The site addressed here on aspartate 1-decarboxylase posed a problem of polar recognition. Its loops and short strands displayed charged side chains and exposed backbone, interspersed with small nonpolar patches. A binder had to replace the water around these groups with well-placed hydrogen bonds while fitting an uneven surface.

Target sequence: MLITVLKSKIHNARVTVCNVDYEGSLSLDEELIKQANLRPYEKVLVANVTNGERFETYIIPAPANSREVGLNGAAARSAVVGDRVIVMAFAMKEPDEEVDTTVLIMDEENNIKEVKKLKA

Starting nanobody (VHH) sequence: EVQVVESGGGLVQPGGSLRLSCAASGFPSPFRFLFVGWYRQAPGNQHERVAIINPGVITNYPDSVKGRFTISRDNAKNTGYLQMNSLKSEDTAVYYCATTEHTRDGGYYEYWGQGTQVTVSS

Modelled complex:
């Protein structure tokens, strides 16, 4: 039996740009991708804490240390600049298998305030 | 043809100011979707990024220049700027503008100018 567990989470990121005319994606600062144990094109669930919207998209890299959290395409309709979001990625595992889970807690300027390492 | 051209370098005394310009043209995407970064390289050193501005006008700076350098952009003119204040002799370097554009594959291309010399000396 496979179960789905949290693999990566970026908590309280602030949306930096909304571009409805660009191809659908979440543009993330490459350092955030690395620190969150994410990969380019990885599927993520985005929860907008500010307005309650939830949507799925995929990650594309932005220059490292740019602090970019950009929403492109249809995803840009689900937020405005400054909204607070949670970005989550999930993994499938056997119940007895261990998955290393990484959680980044962000400050209001998209700097990493805390890194949590957990076992799922 | 993509072009990135820097200008505004020169000789200045310590404590002085310069404003660098980065003219971008020929990109498939409109300039407003590009990241603009300023880098510098002194002889014998690696490139150091001294400023970046994203499409949403969020900026970032290393501690060595924070508070003294300001990056900005004018999307109507397809131009990025670096305002350098309170210049020190250690700011002497060739300054490069680099622009970044996402590819349709979700990666990105980085395009560099030829550089402009900034010299801070008495």
């Amino acid at each position: 039996m496979l179960i789905t567990v949290l693999k990566s989470k970026i908590h309280n990121a602030r949306v930096t740009v909304c571009n409805v005319d660009y191809e659908g994606s979440l543009s993330l600062d490459e350092e955030l991708i690395k620190q969150a144990n994410l990969r380019p094109y990885e599927k993520v669930l985005v929860a907008n804490v500010t307005n309650g919207e939830r949507f799925e998209t995929y990650i594309i890299p932005a220059p490292a240390n740019s602090r970019e959290v950009g929403l492109n395409g249809a995803a840009a309709r689900s937020a405005v600049v400054g909204d607070r979001v949670i970005v989550m990625a999930f993994a499938m595992k056997e119940p007895d298998e261990e998955v290393d889970t990484t959680v980044l807690i962000m400050d209001e300027e998209n700097n990493i305030k805390e890194v949590k390492k957990l076992k799922a | 043809e993509v072009q990135v051209v820097e200008s505004g370098g020169g000789l200045v005394q310590p404590g002085g100011s310069l404003r660098l310009s980065c003219a971008a043209s020929g990109f498939p995407s409109p300039f407003r979707f590009l990241f603009v970064g300023w880098y510098r390289q002194a002889p014998g050193n690696q490139h150091e990024r001294v400023a970046i501005i994203n499409p949403g006008v969020i900026t970032n700076y290393p501690d060595s220049v924070k508070g003294r350098f300001t990056i900005s952009r004018d999307n109507a003119k397809n131009t990025g700027y670096l305002q350098m204040n309170s210049l020190k002799s250690e700011d002497t370097a060739v300054y490069y503008c680099a622009t970044t554009e996402h590819t349709r594959d979700g990666g990105y291309y980085e395009y560099w100018g030829q550089g402009t010399q900034v010299t801070v000396s008495s």

All structures and binding effects described here were computed, and none was measured. Residues are numbered sequentially along each chain, without an antibody numbering scheme.

In the starting model, binder CDR2 lay against target T16 and the stretch from P63 to E68, while CDR1 touched that stretch and N19. CDR3 reached target Y22, E30, Y41, I60, P61 and P63. Each variant was made from, and compared with, the best design up to that point, called the reference. All edits were to the binder.

The CDR1 edit F35->L was predicted to improve binding. Phenylalanine had touched target A62, P63, S66 and E68, whereas leucine touched only P63 and S66. Elsewhere, binder F33 reached target V17, and binder N54 gained contact with T16 and a hydrogen bond to the S66 backbone, although framework R49 lost its bonds to the target backbone. The smaller side chain may have let neighboring residues settle closer. This variant became the reference.

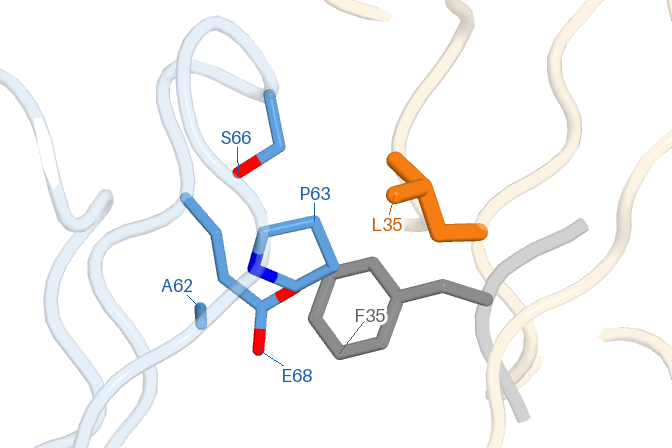
F35->L near target A62, P63, S66 and E68, with the old side chain in gray, the new one in orange and target residues in blue. In every panel, a dashed line is a polar contact in that particular model; only those that persist from model to model count as bonds in the text.

The CDR3 pair R104->K and Y108->H was strongly disfavored by the calculation. In the reference, R104 lay against target Y22, and Y108 hydrogen-bonded to target E30 while covering P61, A62 and P63. The variant could not be placed reliably on the target. Both replacements were shorter and may have offered too little surface, but their effects were not separated.

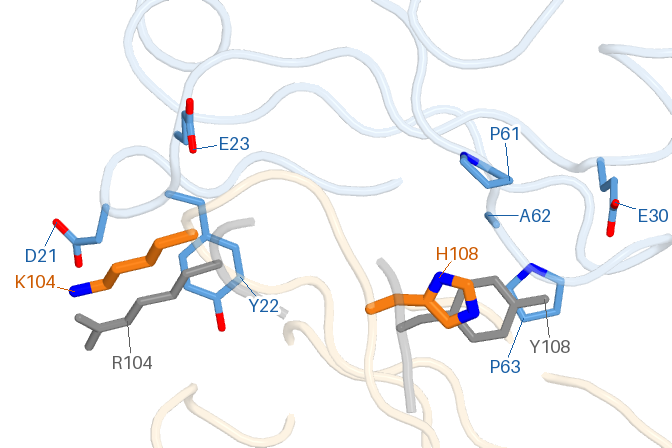
R104->K and Y108->H, with target Y22, E30 and P61 to P63.

Combining F33->I in CDR1, G56->A in CDR2 and E101->D in CDR3 left predicted binding about the same. Isoleucine kept contact with target V17 but lost N19. Alanine rested against target T16, where glycine had formed a hydrogen bond between backbones, and aspartate bonded to target Y22, which glutamate had only grazed. Small gains and losses may have canceled, and the edits were not retained.

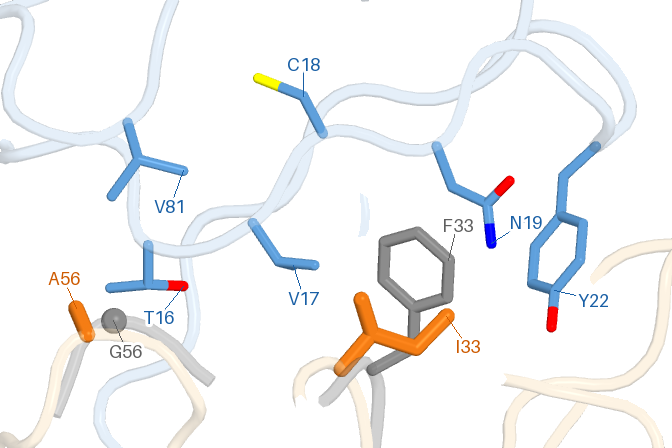
F33->I and G56->A, with target T16, V17, N19 and Y22.

For G106->D in CDR3, the predicted effect was strongly negative. Glycine had made only marginal contact with target Y41, I60 and P61, and the variant yielded no dependable model of the complex. A charged side chain may have been hard to accommodate there, or the loop may have relied on the flexibility of glycine.

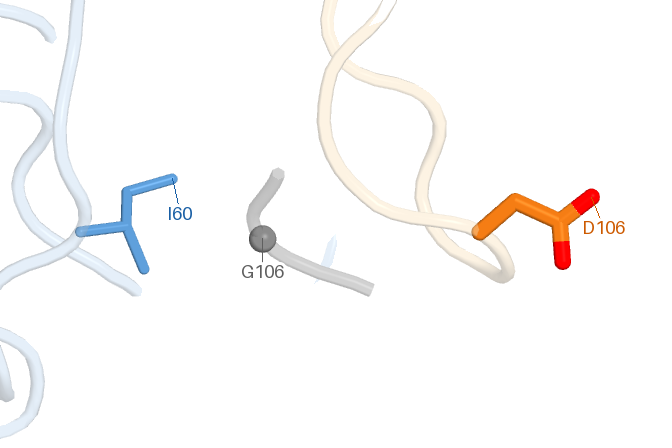
G106->D beside target I60, with the variant laid onto the earlier design's pose.

The CDR2 edit N60->R was essentially neutral in the calculation. Asparagine had hydrogen-bonded to target R67 and the N65 backbone. Arginine gave up those bonds and brought its positive charge close to R67, but formed a bond to target N111, while binder R49 recovered its bonds to the A64 and N65 backbone. These changes appeared to offset one another, and N60 was kept.

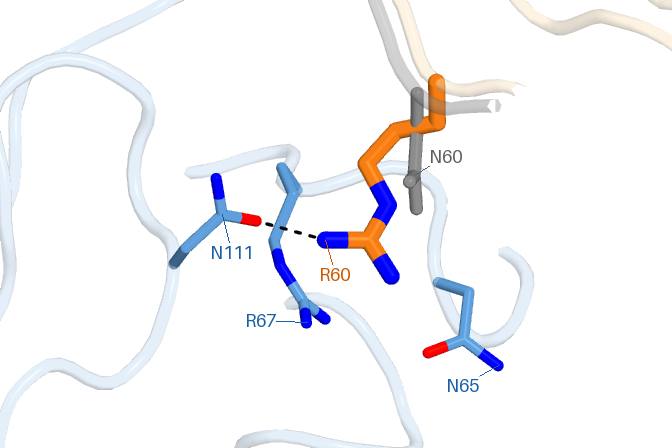
N60->R with target N65, R67 and N111.

With I58->F in CDR2, predicted binding was much weaker. Isoleucine had nestled among target R14, R67, E109 and N110, and no trustworthy arrangement emerged for phenylalanine. Long charged side chains have aliphatic stems that can cradle a compact nonpolar group, and a larger, rigid ring probably fitted this space poorly.

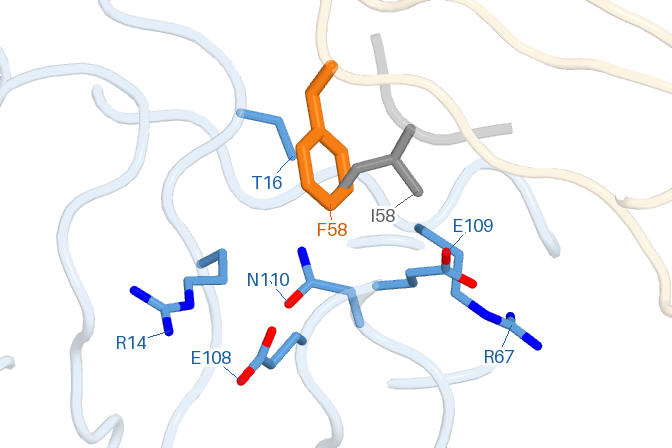
I58->F among target R14, R67, E109 and N110.

Together, L35->F in CDR1 and H102->F in CDR3 were predicted to destabilize the complex severely. L35 had touched target P63 and S66. H102 had contacted target Y22 and A62, bonding to Y22 through its backbone and to E68 through its side chain. The variant had no well-defined binding mode. Because restoring F35 left it differing from the starting design only at position 102, suspicion fell mainly on F102, whose ring could not hydrogen-bond to E68.

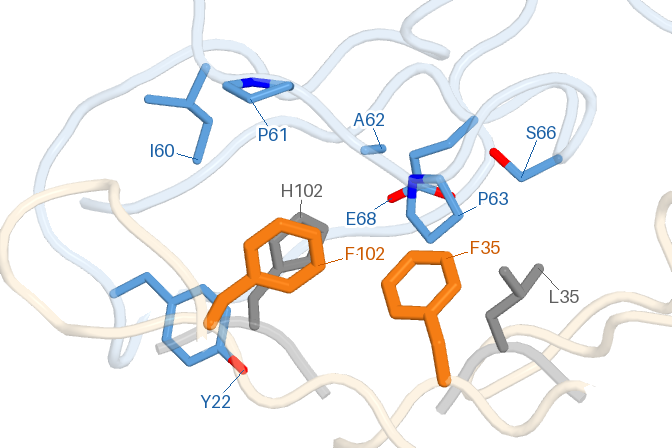
L35->F and H102->F, with target Y22, A62, P63, S66 and E68.

A variant carrying L35->S, I52->L and D105->L, one edit in each CDR, was heavily disfavored by the calculation. Binder L35 and I52 had both met target S66, with L35 also covering P63, whereas D105 had only brushed target Y41. The new contacts could not be established. Serine would supply less nonpolar surface and leucine branches differently from isoleucine, but no single edit could be blamed.

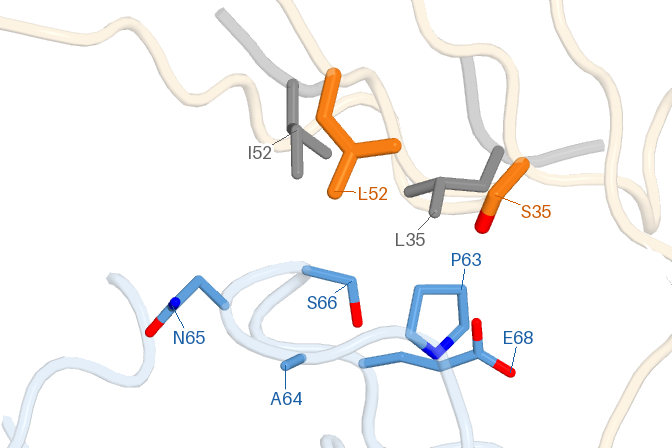
L35->S and I52->L, with target P63 to S66 and E68.

When I52->L and D105->L were instead combined with N54->S in CDR2, the predicted effect was again strongly negative. N54 had touched target T16 and hydrogen-bonded to the backbone of S66 and R67, which serine might be too short to reach. The variant's placement was too uncertain to check this. The edits shared with the preceding variant could also have accounted for both results.

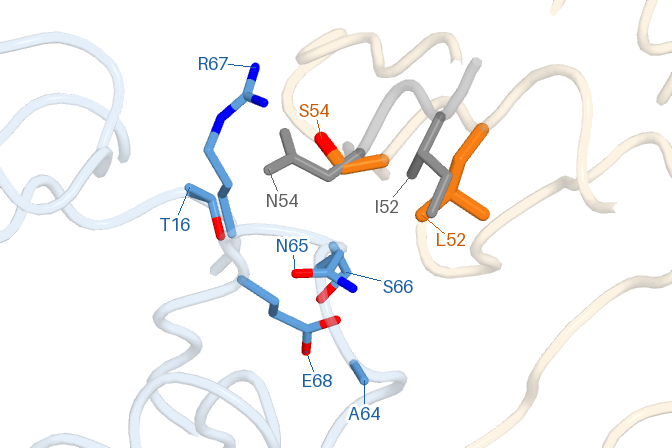
I52->L and N54->S, with target T16, S66 and R67.

G106->P in CDR3 was predicted to impair binding greatly. No credible complex was obtained, and the faint contacts of glycine with target Y41, I60 and P61 did little to explain so large a loss. Proline restricts the backbone and removes its amide hydrogen. Taken with the aspartate result, this suggested that the loop needed the small size or conformational freedom of glycine.

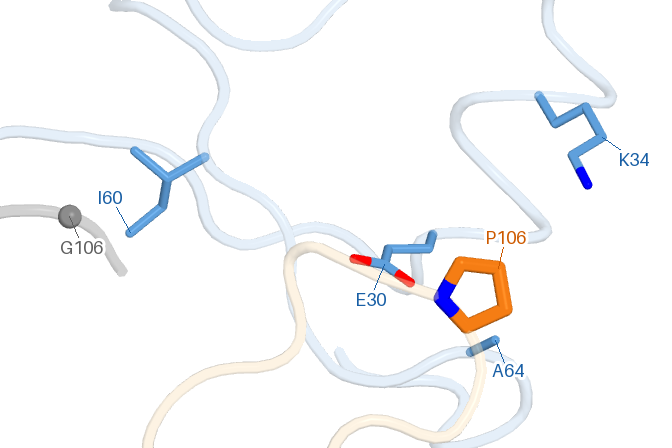
G106->P with target E30, K34, I60 and A64, the variant overlaid on the earlier design's pose.

The CDR2 edit G56->H made predicted binding far weaker. Glycine had approached target T16 closely enough for their backbones to hydrogen-bond, and with histidine the binder found no reliable position. Alanine had been tolerated here alongside other edits, so the bulk of the ring was a likelier cause than a strict need for glycine.

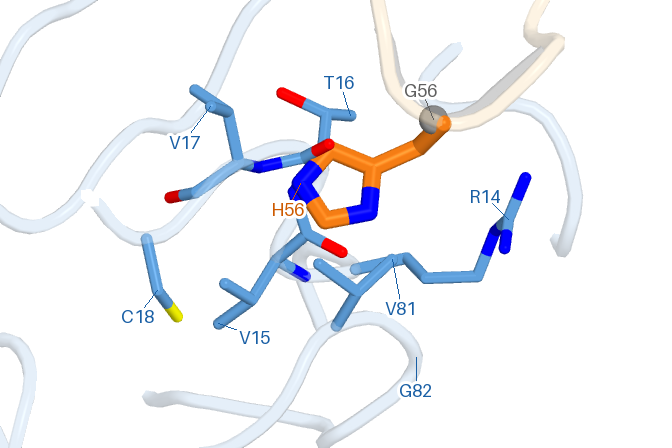
G56->H with target R14 to C18 and V81, the variant overlaid on the earlier design's pose.

The combination of P30->S in CDR1 and H102->R in CDR3 was favored by the calculation. Position 30 had no persistent target contact before or after. Arginine preserved the interactions with target Y22, exchanged contact with A62 for I60, bonded to the P61 backbone and formed a salt bridge with E68. Binder R104 gained a backbone bond with target E23, while binder Y108 lost its hold on E30 and P61. The charge pairing offered a plausible explanation, although neither edit was tested alone. Both entered the new reference.

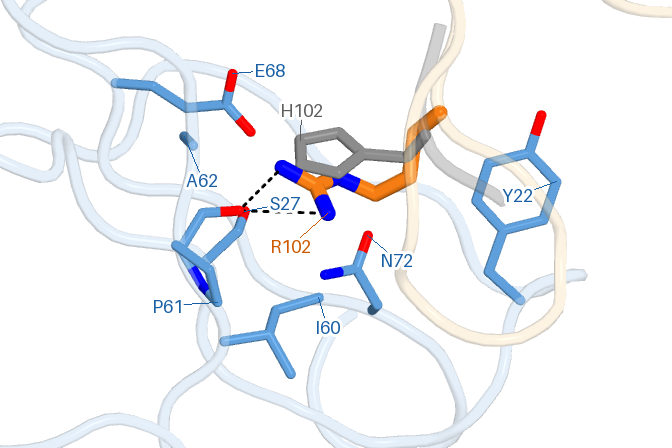
H102->R with target Y22, I60, P61 and E68.

L35->H in CDR1 had a large negative predicted effect. Histidine retained the contacts with target P63 and S66 and even added a hydrogen bond to E68, and binder R49 and Y108 regained bonds to target A64 and E30, respectively. However, target Y22 lost its bond to the binder R102 backbone and its contact with R104, and binder I58 parted from target N110. A polar ring next to the salt bridge may have displaced CDR3, at a cost that the added bonds did not repay.

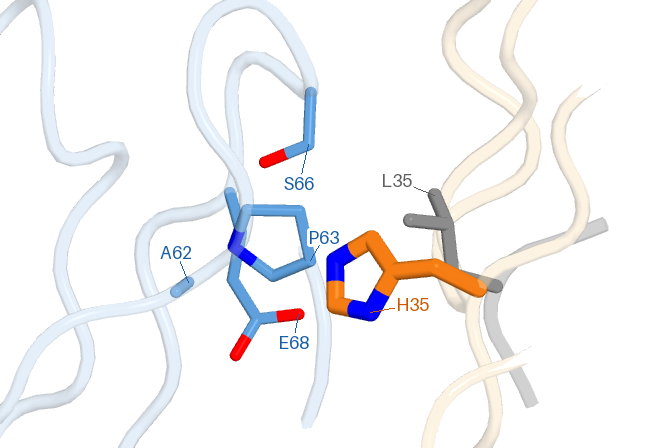
L35->H with target A62, P63, S66 and E68.

Introducing T59->Q in CDR2 with R102->M and D105->H in CDR3 was predicted to destabilize the complex greatly. T59 had bonded to target R67 through its backbone, and D105 had scarcely reached target E23. The variant could not be positioned with confidence. Methionine could reproduce neither the salt bridge to target E68 nor the side-chain bond to P61, making it the leading suspect, though the edits were not separated.

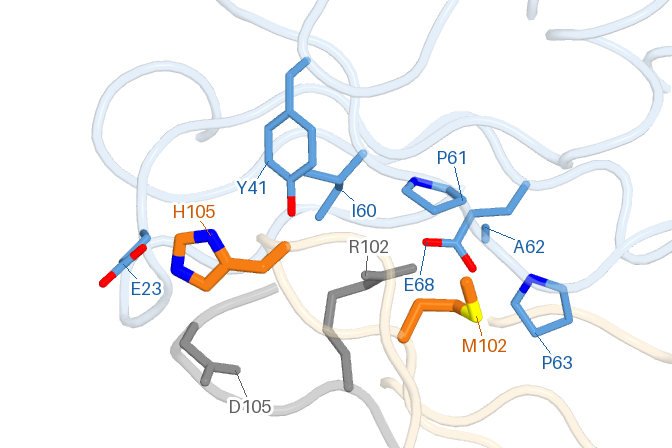
R102->M and D105->H with target E23, I60, P61 and E68, the variant overlaid on the earlier design's pose.

V36->M in CDR1 together with G106->D in CDR3 gave weaker predicted binding. Neither residue at position 36 engaged the target consistently. Where glycine had skimmed target I60, aspartate pressed against Y41, Y58 and I60 and hydrogen-bonded to Y58, but it also approached the like charge of E23. Binder R104 lost its interactions with target D21, Y22 and E23. Repulsion or a reshaped loop would fit the earlier results at position 106, although M36 may have contributed.

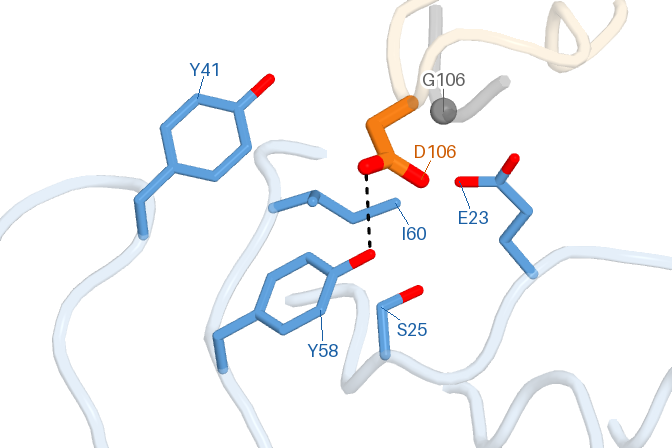
G106->D with target E23, Y41, Y58 and I60.

P28->T in CDR1, with V57->N and T59->K in CDR2, was predicted to stabilize the complex. Positions 28 and 57 made no lasting target contact in either design, and lysine kept the backbone hydrogen bond that threonine had made to target R67. Binder T100 lost contact with target P63. The contacts therefore did not explain the gain. All three edits were carried into the reference.

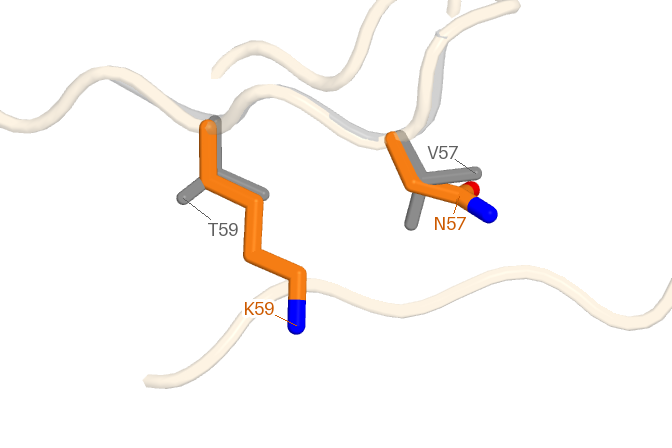
V57->N and T59->K, with no target residue close enough to be drawn.

The CDR2 pair N54->F and N60->D was predicted to impair binding severely. N54 had bonded to the backbone of target S66 and R67, and N60 to target R67 and the N65 backbone. No reliable interface was found for the variant. Phenylalanine lacks the amide altogether, while aspartate might attract R67 but cannot donate a side-chain hydrogen bond. Either edit could have disrupted this network.

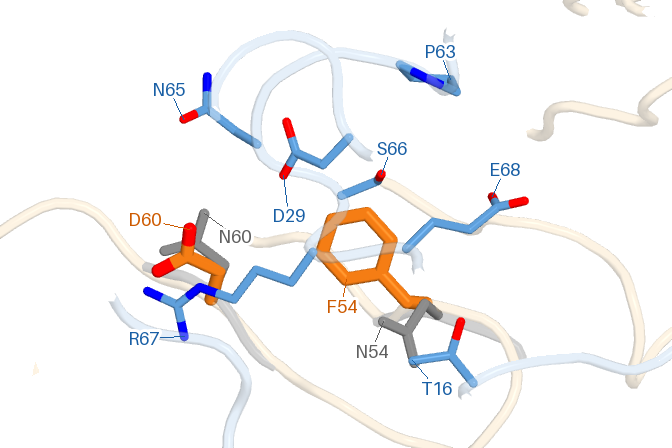
N54->F and N60->D with target T16 and N65 to E68, the variant overlaid on the earlier design's pose.

The best design overall carried P28->T, P30->S, F35->L, V57->N, T59->K and H102->R. Its predicted binding was much stronger than that of the starting design, and its interface was modelled with moderate confidence.

Final sequence: EVQVVESGGGLVQPGGSLRLSCAASGFTSSFRFLLVGWYRQAPGNQHERVAIINPGNIKNYPDSVKGRFTISRDNAKNTGYLQMNSLKSEDTAVYYCATTERTRDGGYYEYWGQGTQVTVSS

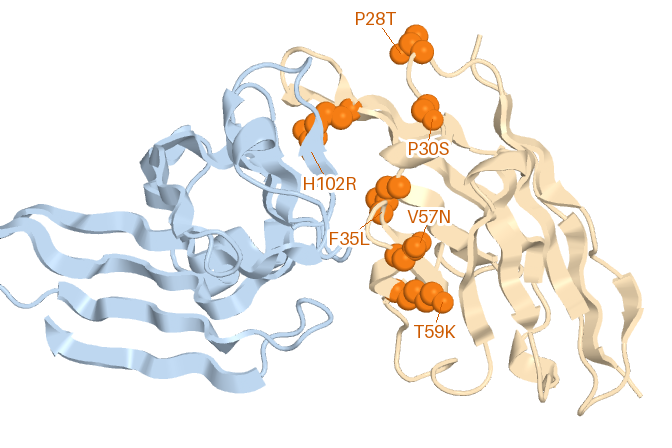
The whole final complex, with the target in pale blue, the binder in pale orange and side chains that differ from the start as orange spheres.

Taken together, the predictions favored a binder that met this target's exposed backbone with hydrogen bonds and its nonpolar patches with closely fitting side chains. In CDR2, the amides of N54 and N60 engaged target N65 to R67, a small residue at 56 lay beside T16, and isoleucine at 58 fitted among R67, E109 and N110. In CDR1, F33 covered target V17 and N19, and leucine at 35 suited P63 and S66 better than phenylalanine or histidine did. In CDR3, the favored designs placed arginine at 102 against target Y22 and E68, supported by R104 at Y22 and E23 and by Y108 at A62 and P63, with glycine retained at 106.

The predictions argued against rings at binder positions 35, 56 and 58, and against aspartate or proline at 106. Less directly, because the evidence came from combined edits, they also argued against nonpolar residues at 102 and against replacing the asparagine at 54. An added hydrogen bond was not enough to improve predicted binding when existing contacts around target Y22 were lost.